How does a small binder get a grip on a surface where exposed greasy side chains sit among charges of both signs? Covering the greasy parts is usually favorable, but every charge or backbone group that loses its water needs a new partner. That is the problem posed by our target, an S1 motif domain-containing protein from Dactylosporangium.

Here is the target: MTRSEGWDQFAATHRAGDVVDGVVTRLAPFGVFLYVGGDVPALLVTDARPAVGTTLPVRVKEIDPVKHRVALTEA

And here is the starting binder, a nanobody of 123 residues: QVQLQESGGGLVQAGGSLRVSCAASGRSVSDFVMAWFRQAPGKEREFLAAMFISGSTTYGDSVRGRFTISRDYAKNSVDLQLDGLRPEDTAVYYCAAYDPSSTRSLGDYFGYWGQGTQVTVSS

Computed backbone of the complex, before any changes:
């Protein structure tokens, strides 16, 4: 996994409530890990089980400027 | 705001059972994705079980078939029944809540955590 090169751009151009595309990177029992903005780590807490590599629309819940990651909700 | 308080931990012999409970105050447990985690000394925190708002449940691989999560609306709690306990289940057991409507960002995406309850399994 490359380091996030899109954090500054993502954080400058998005806010809570925005719908963005996320690419599924891993499934966990409590949710789905994704990249948004190309390489920004994100988590959707859900019982949905999309395939790894799938692009799906997700809604920005919170952008964490300390940990450089995004919390998501269902779009 | 919700405050979470775990209870029901203690000492039990291997093969035994315990029920740990996570009481919520301030809001209904049905407003949250509720989860249980545990952490033993020197180990990473481990996911055990989650109860989604819909009522669906998920389990970590190490505990599937032995642990059962449930909601008790009368007590406003989410409980974890721990059956077939082994010495390696010894840990502090933590309750967590995820509020999909909140912007609160604390911890590992679960915005609310209890203080934990110790479970000790003797051989």
């Amino acid at each position: 996994m490359t380091r996030s090169e899109g954090w500054d751009q993502f954080a400058a151009t998005h806010r809570a409530g925005d719908v963005v595309d996320g690419v599924v990177t891993r499934l966990a029992p409590f949710g789905v890990f994704l990249y948004v903005g190309g390489d920004v780590p994100a988590l959707l807490v859900t019982d949905a089980r999309p395939a790894v590599g799938t692009t799906l629309p997700v809604r920005v819940k919170e952008i964490d400027p300390v940990k450089h990651r995004v919390a998501l909700t269902e779009a | 705001q919700v405050q979470l308080q775990e209870s029901g931990g203690g000492l039990v012999q291997a093969g035994g059972s315990l029920r740990v409970s996570c009481a919520a105050s301030g809001r209904s447990v049905s407003d949250f994705v509720m989860a249980w985690f545990r952490q033993a000394p020197g180990k990473e925190r481990e996911f055990l079980a989650a109860m989604f708002i819909s009522g669906s449940t998920t389990y970590g691989d190490s505990v599937r078939g032995r642990f059962t999560i449930s909601r008790d609306y009368a007590k406003n709690s989410v409980d974890l029944q721990l059956d077939g306990l082994r010495p390696e289940d010894t840990a502090v057991y933590y309750c967590a809540a995820y509020d999909p409507s909140s912007t609160r960002s604390l911890g590992d995406y679960f915005g609310y955590w209890g203080q934990g309850t110790q479970v000790t399994v003797s051989s």

All the structures and binding outcomes here are computed predictions, not measurements. Numbering runs sequentially along each chain, with no antibody scheme. Every swap is in the binder, whose variable loops are CDR1, CDR2 and CDR3, and each trial is compared with the baseline, the best design so far.

We begin in CDR3 with Tyr98→Leu/Thr103→His, which probably leaves the modelled binder holding less tightly. Tyr98 lies against the target's Val45 and Lys61 and hydrogen-bonds to its Leu72 backbone, while Thr103 only grazes the surface. Leucine cannot make that bond, but the variant has no reliable pose to confirm the cause.

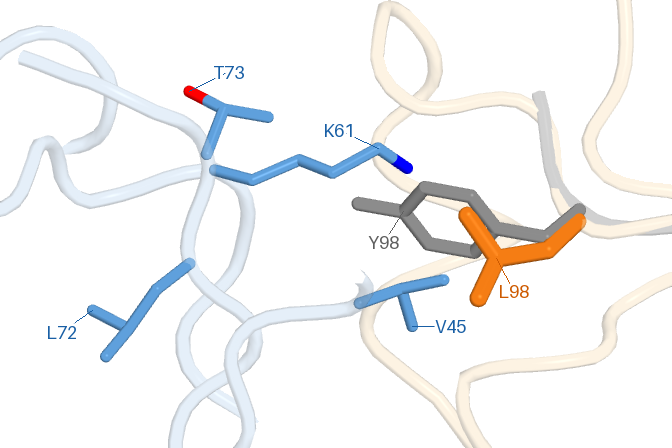
Tyr98→Leu laid onto the earlier pose, with the old side chain gray, the new one orange, and target Val45, Lys61, Leu72 and Thr73 blue. Only one of the repeated predictions is pictured each time, with dashes for its possible hydrogen bonds; the text follows the consensus of the predictions, so the two can differ.

In CDR2, Phe52→Lys/Ser56→His is predicted to be very harmful to binding. Phe52 covers target Phe30, Val45, Thr46 and Asp47, and Ser56 hydrogen-bonds to that aspartate. The variant cannot be placed with confidence, though losing an aromatic cover and a small hydrogen-bond donor could each be costly.

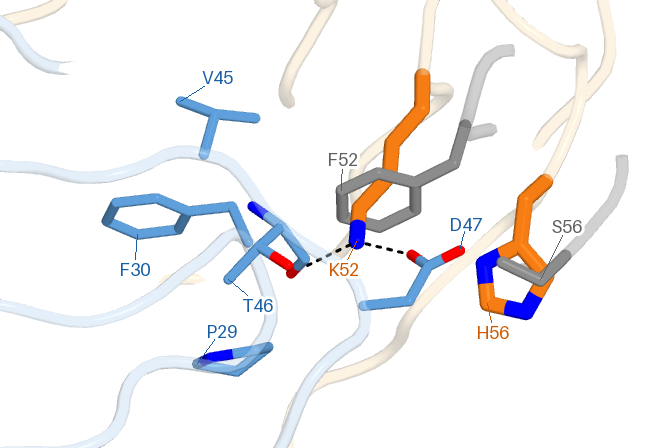
Phe52→Lys/Ser56→His beside target Phe30, Val45, Thr46 and Asp47.

Ser54→Ala, in the same loop, basically leaves predicted binding where it is. The serine only brushes target Asp47 and the alanine makes no lasting contact, so there seems little to lose. The baseline stays.

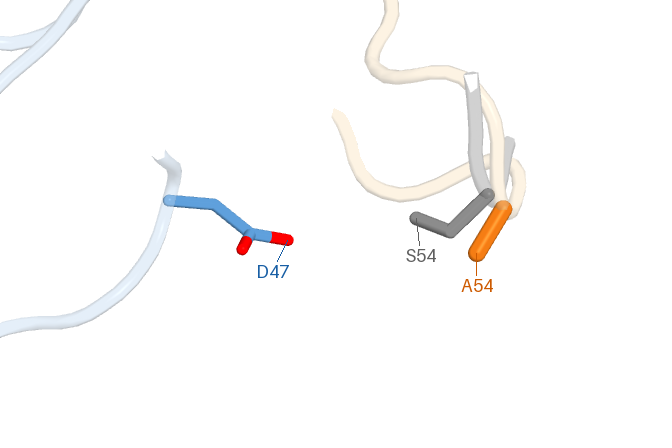
Ser54→Ala beside target Asp47.

The binder bearing Ile53→Arg/Thr58→Ser, also in CDR2, is expected to engage about as tightly as the baseline. Neither residue at 53 holds the target. Serine keeps threonine's hydroxyl, its packing on target Pro29 and its hydrogen bond to that backbone. Elsewhere, binder Ser54 gains a hydrogen bond to target Asp47, and binder Phe52 leaves target Val45. The pair is not kept.

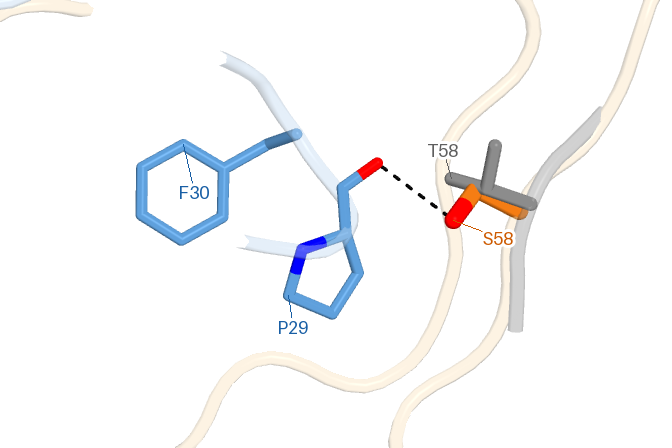
Thr58→Ser beside target Pro29 and Phe30.

In silico, Tyr98→Asp should raise affinity, and it becomes the baseline. This CDR3 position gives up its bond to target Leu72, still touches Val45, and now forms a salt bridge with Lys61. Complementing that charge plausibly explains the gain, and the earlier leucine offers nothing similar. Binder Asp108 also pairs with target Arg69, and binder Phe110 reaches target Val45, although the loop loses backbone hydrogen bonds from Ser102 and Gly107.

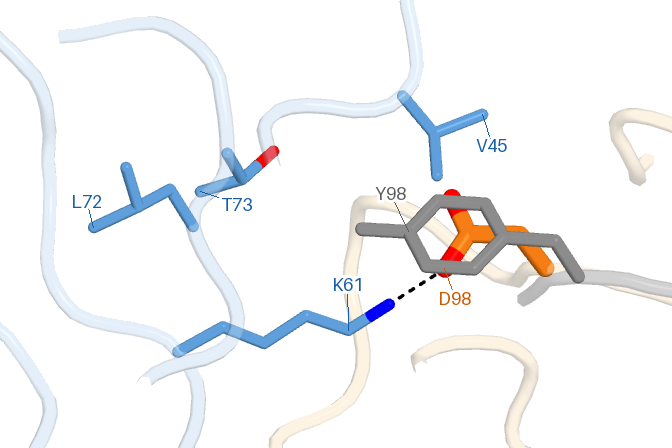
Tyr98→Asp among target Val45, Lys61, Leu72 and Thr73.

The Arg104→Asn/Leu106→Gly variant may well bind more tightly, by the prediction, and we carry it forward. Both CDR3 positions merely skim the target before and after, but binder Gly107 regains its backbone hydrogen bond to target Arg69. Removing a positive charge near target Lys61 might help, as might glycine's flexibility, and we cannot separate the two.

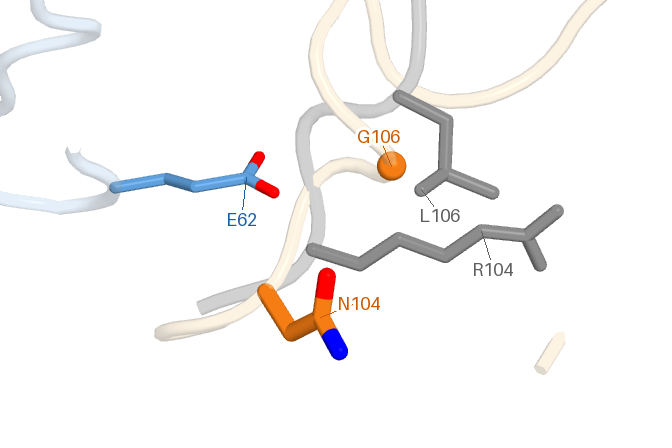
Arg104→Asn/Leu106→Gly beside target Glu62.

Gly106→Tyr probably loosens the computed binding, so glycine stays. Where glycine hardly meets target Glu62, tyrosine makes a backbone hydrogen bond to it and rests on target Asp64. Added contacts don't explain a loss, but perhaps this turn prefers a small, flexible residue.

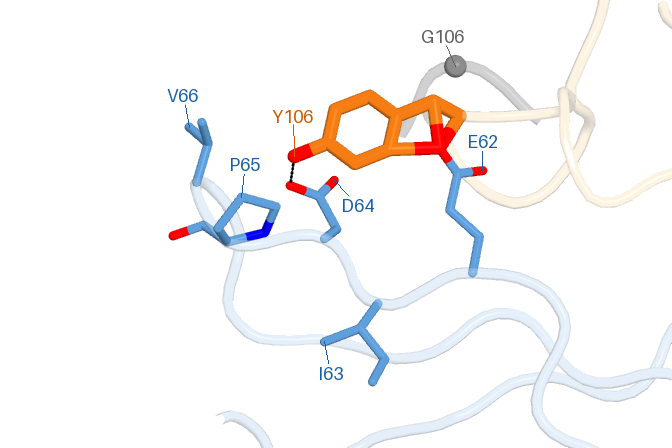
Gly106→Tyr beside the target stretch from Glu62 to Val66.

For predicted binding, Asp98→Ser/Phe110→Met in CDR3 is severely damaging. The salt bridge to target Lys61 becomes an ordinary hydrogen bond, and where phenylalanine lies on target Phe30 and Val45, methionine scarcely reaches the valine. Charge pairing and hydrophobic packing weaken together, so either could be responsible.

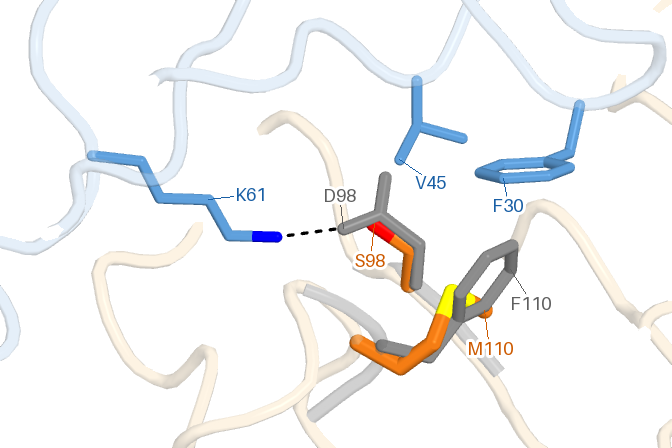
Asp98→Ser/Phe110→Met with target Phe30, Val45 and Lys61.

Ile53→Pro/Ser105→Thr pushes predicted binding downward. In CDR3, threonine keeps serine's hydrogen bond to target Glu62, adds a backbone bond to it, and packs there and on Lys61. However, binder Tyr109 slips off target Ala42. Position 53 still has no steady contact, although proline could distort CDR2 without touching the target.

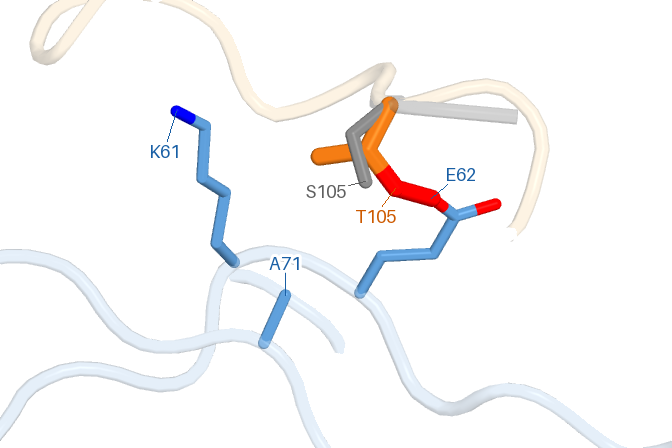
Ser105→Thr with target Lys61, Glu62 and Ala71.

The binder bearing Thr103→Tyr/Ser105→Val is predicted to engage more tightly, and becomes the baseline. Where threonine only grazes the surface, tyrosine spreads over target Ala16, Arg59, Val60, Lys61 and Thr73. A broad ring suits small nonpolar groups and the hydrocarbon stems of charged side chains. Valine surrenders serine's hydrogen bond to target Glu62, while binder Asn104 gains a backbone-to-backbone bond with target Lys61. The gains plausibly outweigh this loss and those at binder Phe52 and Gly107.

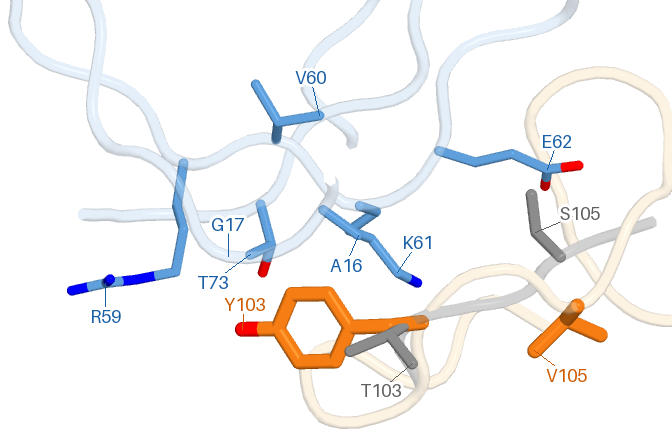
Thr103→Tyr/Ser105→Val with target Ala16, Arg59, Val60, Lys61, Glu62 and Thr73.

In silico, Pro100→Met/Tyr109→Phe in CDR3 should lower affinity sharply. Pro100 makes a backbone hydrogen bond to target Thr73, and Tyr109 nestles among target Ala42, Leu43, Arg69, Val70 and Ala71. No dependable pose emerges for the variant, so we can only suspect the loss of proline's rigidity, tyrosine's hydroxyl, or both.

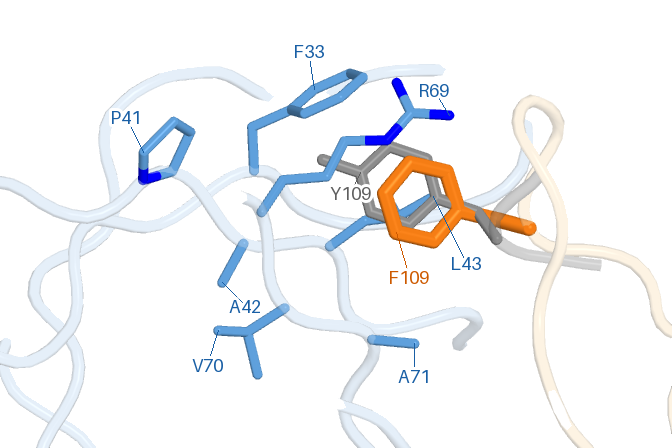
Tyr109→Phe among target Phe33, Ala42, Leu43, Arg69, Val70 and Ala71.

The Phe32→Ile/Ile53→Arg variant may well bind more tightly as modelled, and both swaps are kept. Neither position, in CDR1 and CDR2 respectively, steadily touches the target before or after, so the effect is presumably indirect. Binder Val105 gains a backbone hydrogen bond to target Glu62 and binder Tyr109 reaches target Phe33, while binder Pro100 loses its bond. Arg53 also appears in an earlier, neutral pair, but neither swap is tested alone.

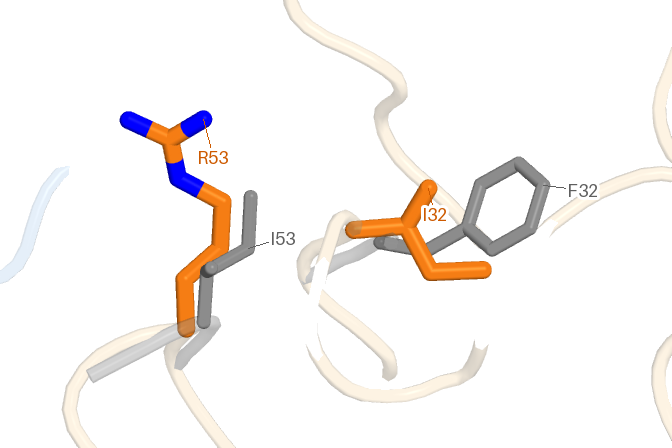
Phe32→Ile/Ile53→Arg, with no target residue near enough to draw.

Ser56→Leu/Asn104→Tyr probably leaves the modelled complex weaker. Leucine touches target Asp47 but cannot replace serine's hydrogen bond, a poor exchange beside a carboxylate. Tyrosine at 104 loses the backbone pairing with target Lys61, and neighboring binder Tyr103 sheds part of its packing.

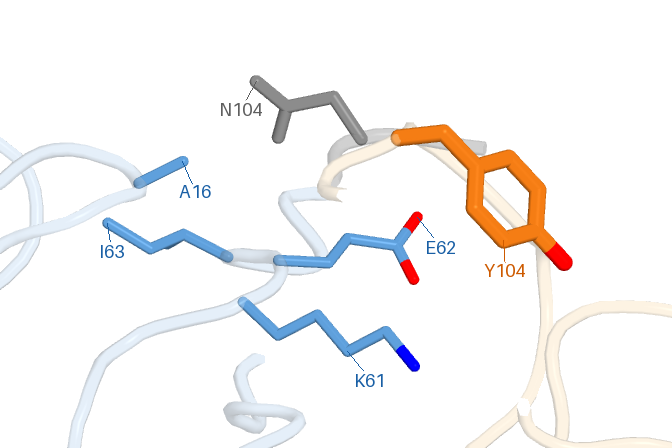
Asn104→Tyr with target Ala16, Lys61, Glu62 and Ile63.

Tyr59→Ile/Tyr103→Asn is predicted to do binding great harm. In CDR2, position 59 loses only a glancing contact with target Pro29. In CDR3, asparagine abandons nearly the whole patch that tyrosine covers, and binder residues 104 to 106 lose their backbone bonds to target Lys61 and Glu62. That suggests the ring anchors this stretch, though the other swap may contribute.

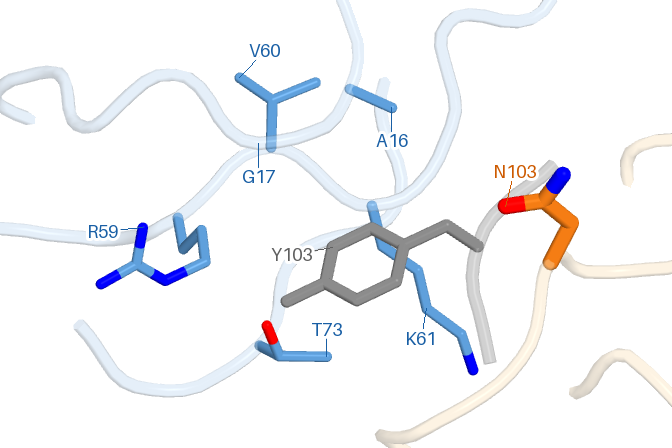
Tyr103→Asn with target Ala16, Arg59, Val60, Lys61 and Thr73.

Tyr59→Phe/Phe110→Leu moves computed binding down. Position 59 just brushes target Pro29 either way. Leucine at 110 keeps target Val45 but misses Phe30, and binder Tyr103 leaves target Thr73. As with methionine earlier, a greasy side chain without a ring seems unable to span the patch.

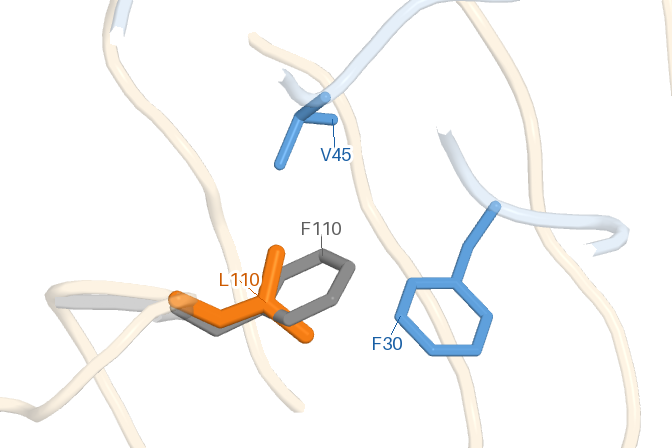
Phe110→Leu beside target Phe30 and Val45.

The binder bearing Tyr59→His/Asp99→Ser is expected to engage far less tightly than the baseline. The direct contacts don't explain it: 59 still skims target Pro29, and 99 keeps its backbone hydrogen bond to target Lys61. But binder Tyr103 comes away from target Arg59, Val60 and Lys61, so the aspartate may help to shape CDR3.

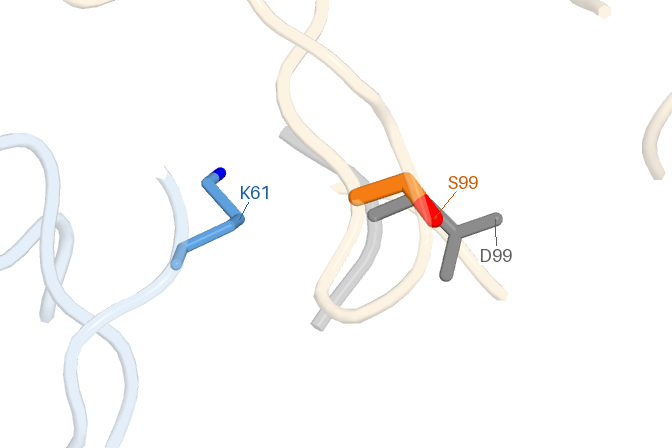
Asp99→Ser beside target Lys61.

In silico, Asp99→Leu/Phe110→Thr should cut affinity substantially. In the baseline, these CDR3 residues supply a backbone bond to target Lys61 and cover target Phe30 and Val45. The variant's placement is uncertain, but the result fits the other losses involving either position.

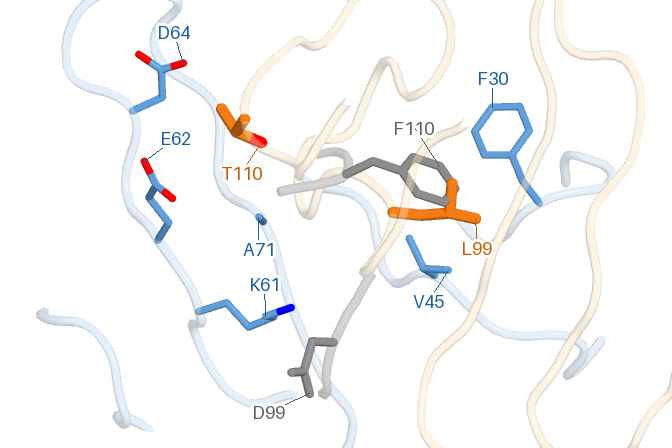
Asp99→Leu/Phe110→Thr laid onto the earlier pose, with target Phe30, Val45, Lys61 and Glu62.

The Ser54→Gly/Asn104→Thr variant may well bind far less tightly, according to the prediction. In this baseline, Ser54 hydrogen-bonds to target Asp47, so glycine removes a bond that is not at stake in the earlier alanine trial. Threonine loses the backbone pairing with target Lys61, perhaps because its branched side chain favors another backbone shape, and binder Tyr103 again loses much of its packing.

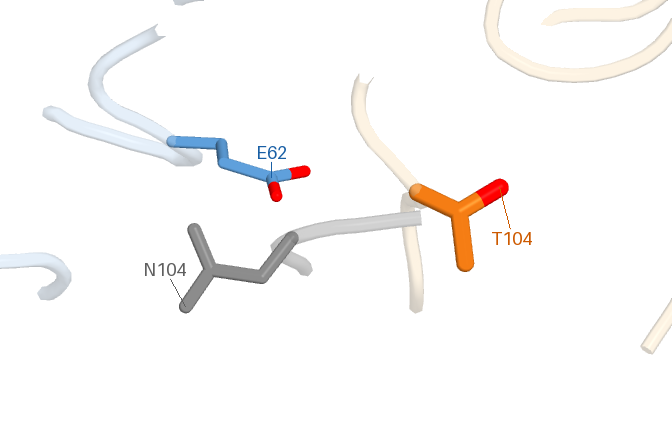
Asn104→Thr beside target Glu62, with the old binder laid onto the new pose.

The best design overall therefore carries Phe32→Ile/Ile53→Arg/Tyr98→Asp/Thr103→Tyr/Arg104→Asn/Ser105→Val/Leu106→Gly. It is predicted to bind far better than the starting nanobody, and its interface is modelled with confidence.

Here is its sequence: QVQLQESGGGLVQAGGSLRVSCAASGRSVSDIVMAWFRQAPGKEREFLAAMFRSGSTTYGDSVRGRFTISRDYAKNSVDLQLDGLRPEDTAVYYCAADDPSSYNVGGDYFGYWGQGTQVTVSS

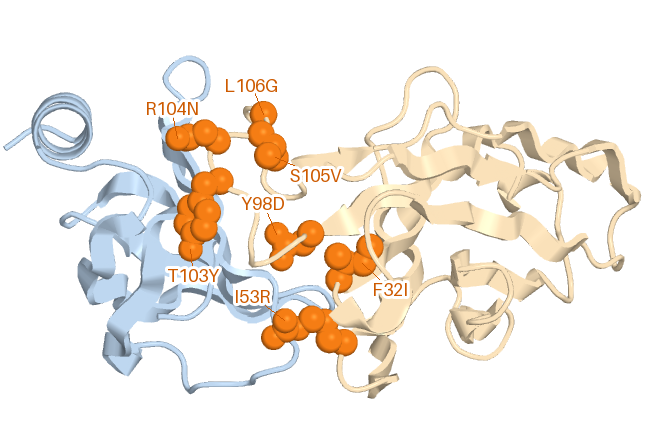
The whole final complex, with the target pale blue, the binder pale orange, and side chains that differ from the start as orange spheres.

So what does this target want? The predictions favor aromatic rings over its nonpolar patches. Binder Phe47, Phe52 and Phe110 gather around target Phe30, with binder Val33 and Phe110 on target Val45. Binder Tyr103 covers the patch around target Val60, and binder Tyr109 the one around target Leu43.

They also favor partners for the target's charges: binder Asp98 for Lys61, binder Asp108 for Arg69, and the small hydroxyl side chains of binder Ser54 and Ser56 for Asp47. A hydroxyl at binder position 58 serves the target's Pro29 backbone. Along target Lys61 and Glu62, the binder's backbone does the bonding, apparently helped by Asp99, Asn104 and Gly106.

Most swaps come in pairs, so individual roles remain inferences. Still, the predictions argue against removing the rings at binder positions 52, 103 and 110, putting bulk at 56 or 106, or replacing the residues that seem to shape CDR3, even where a swap appears to add contacts.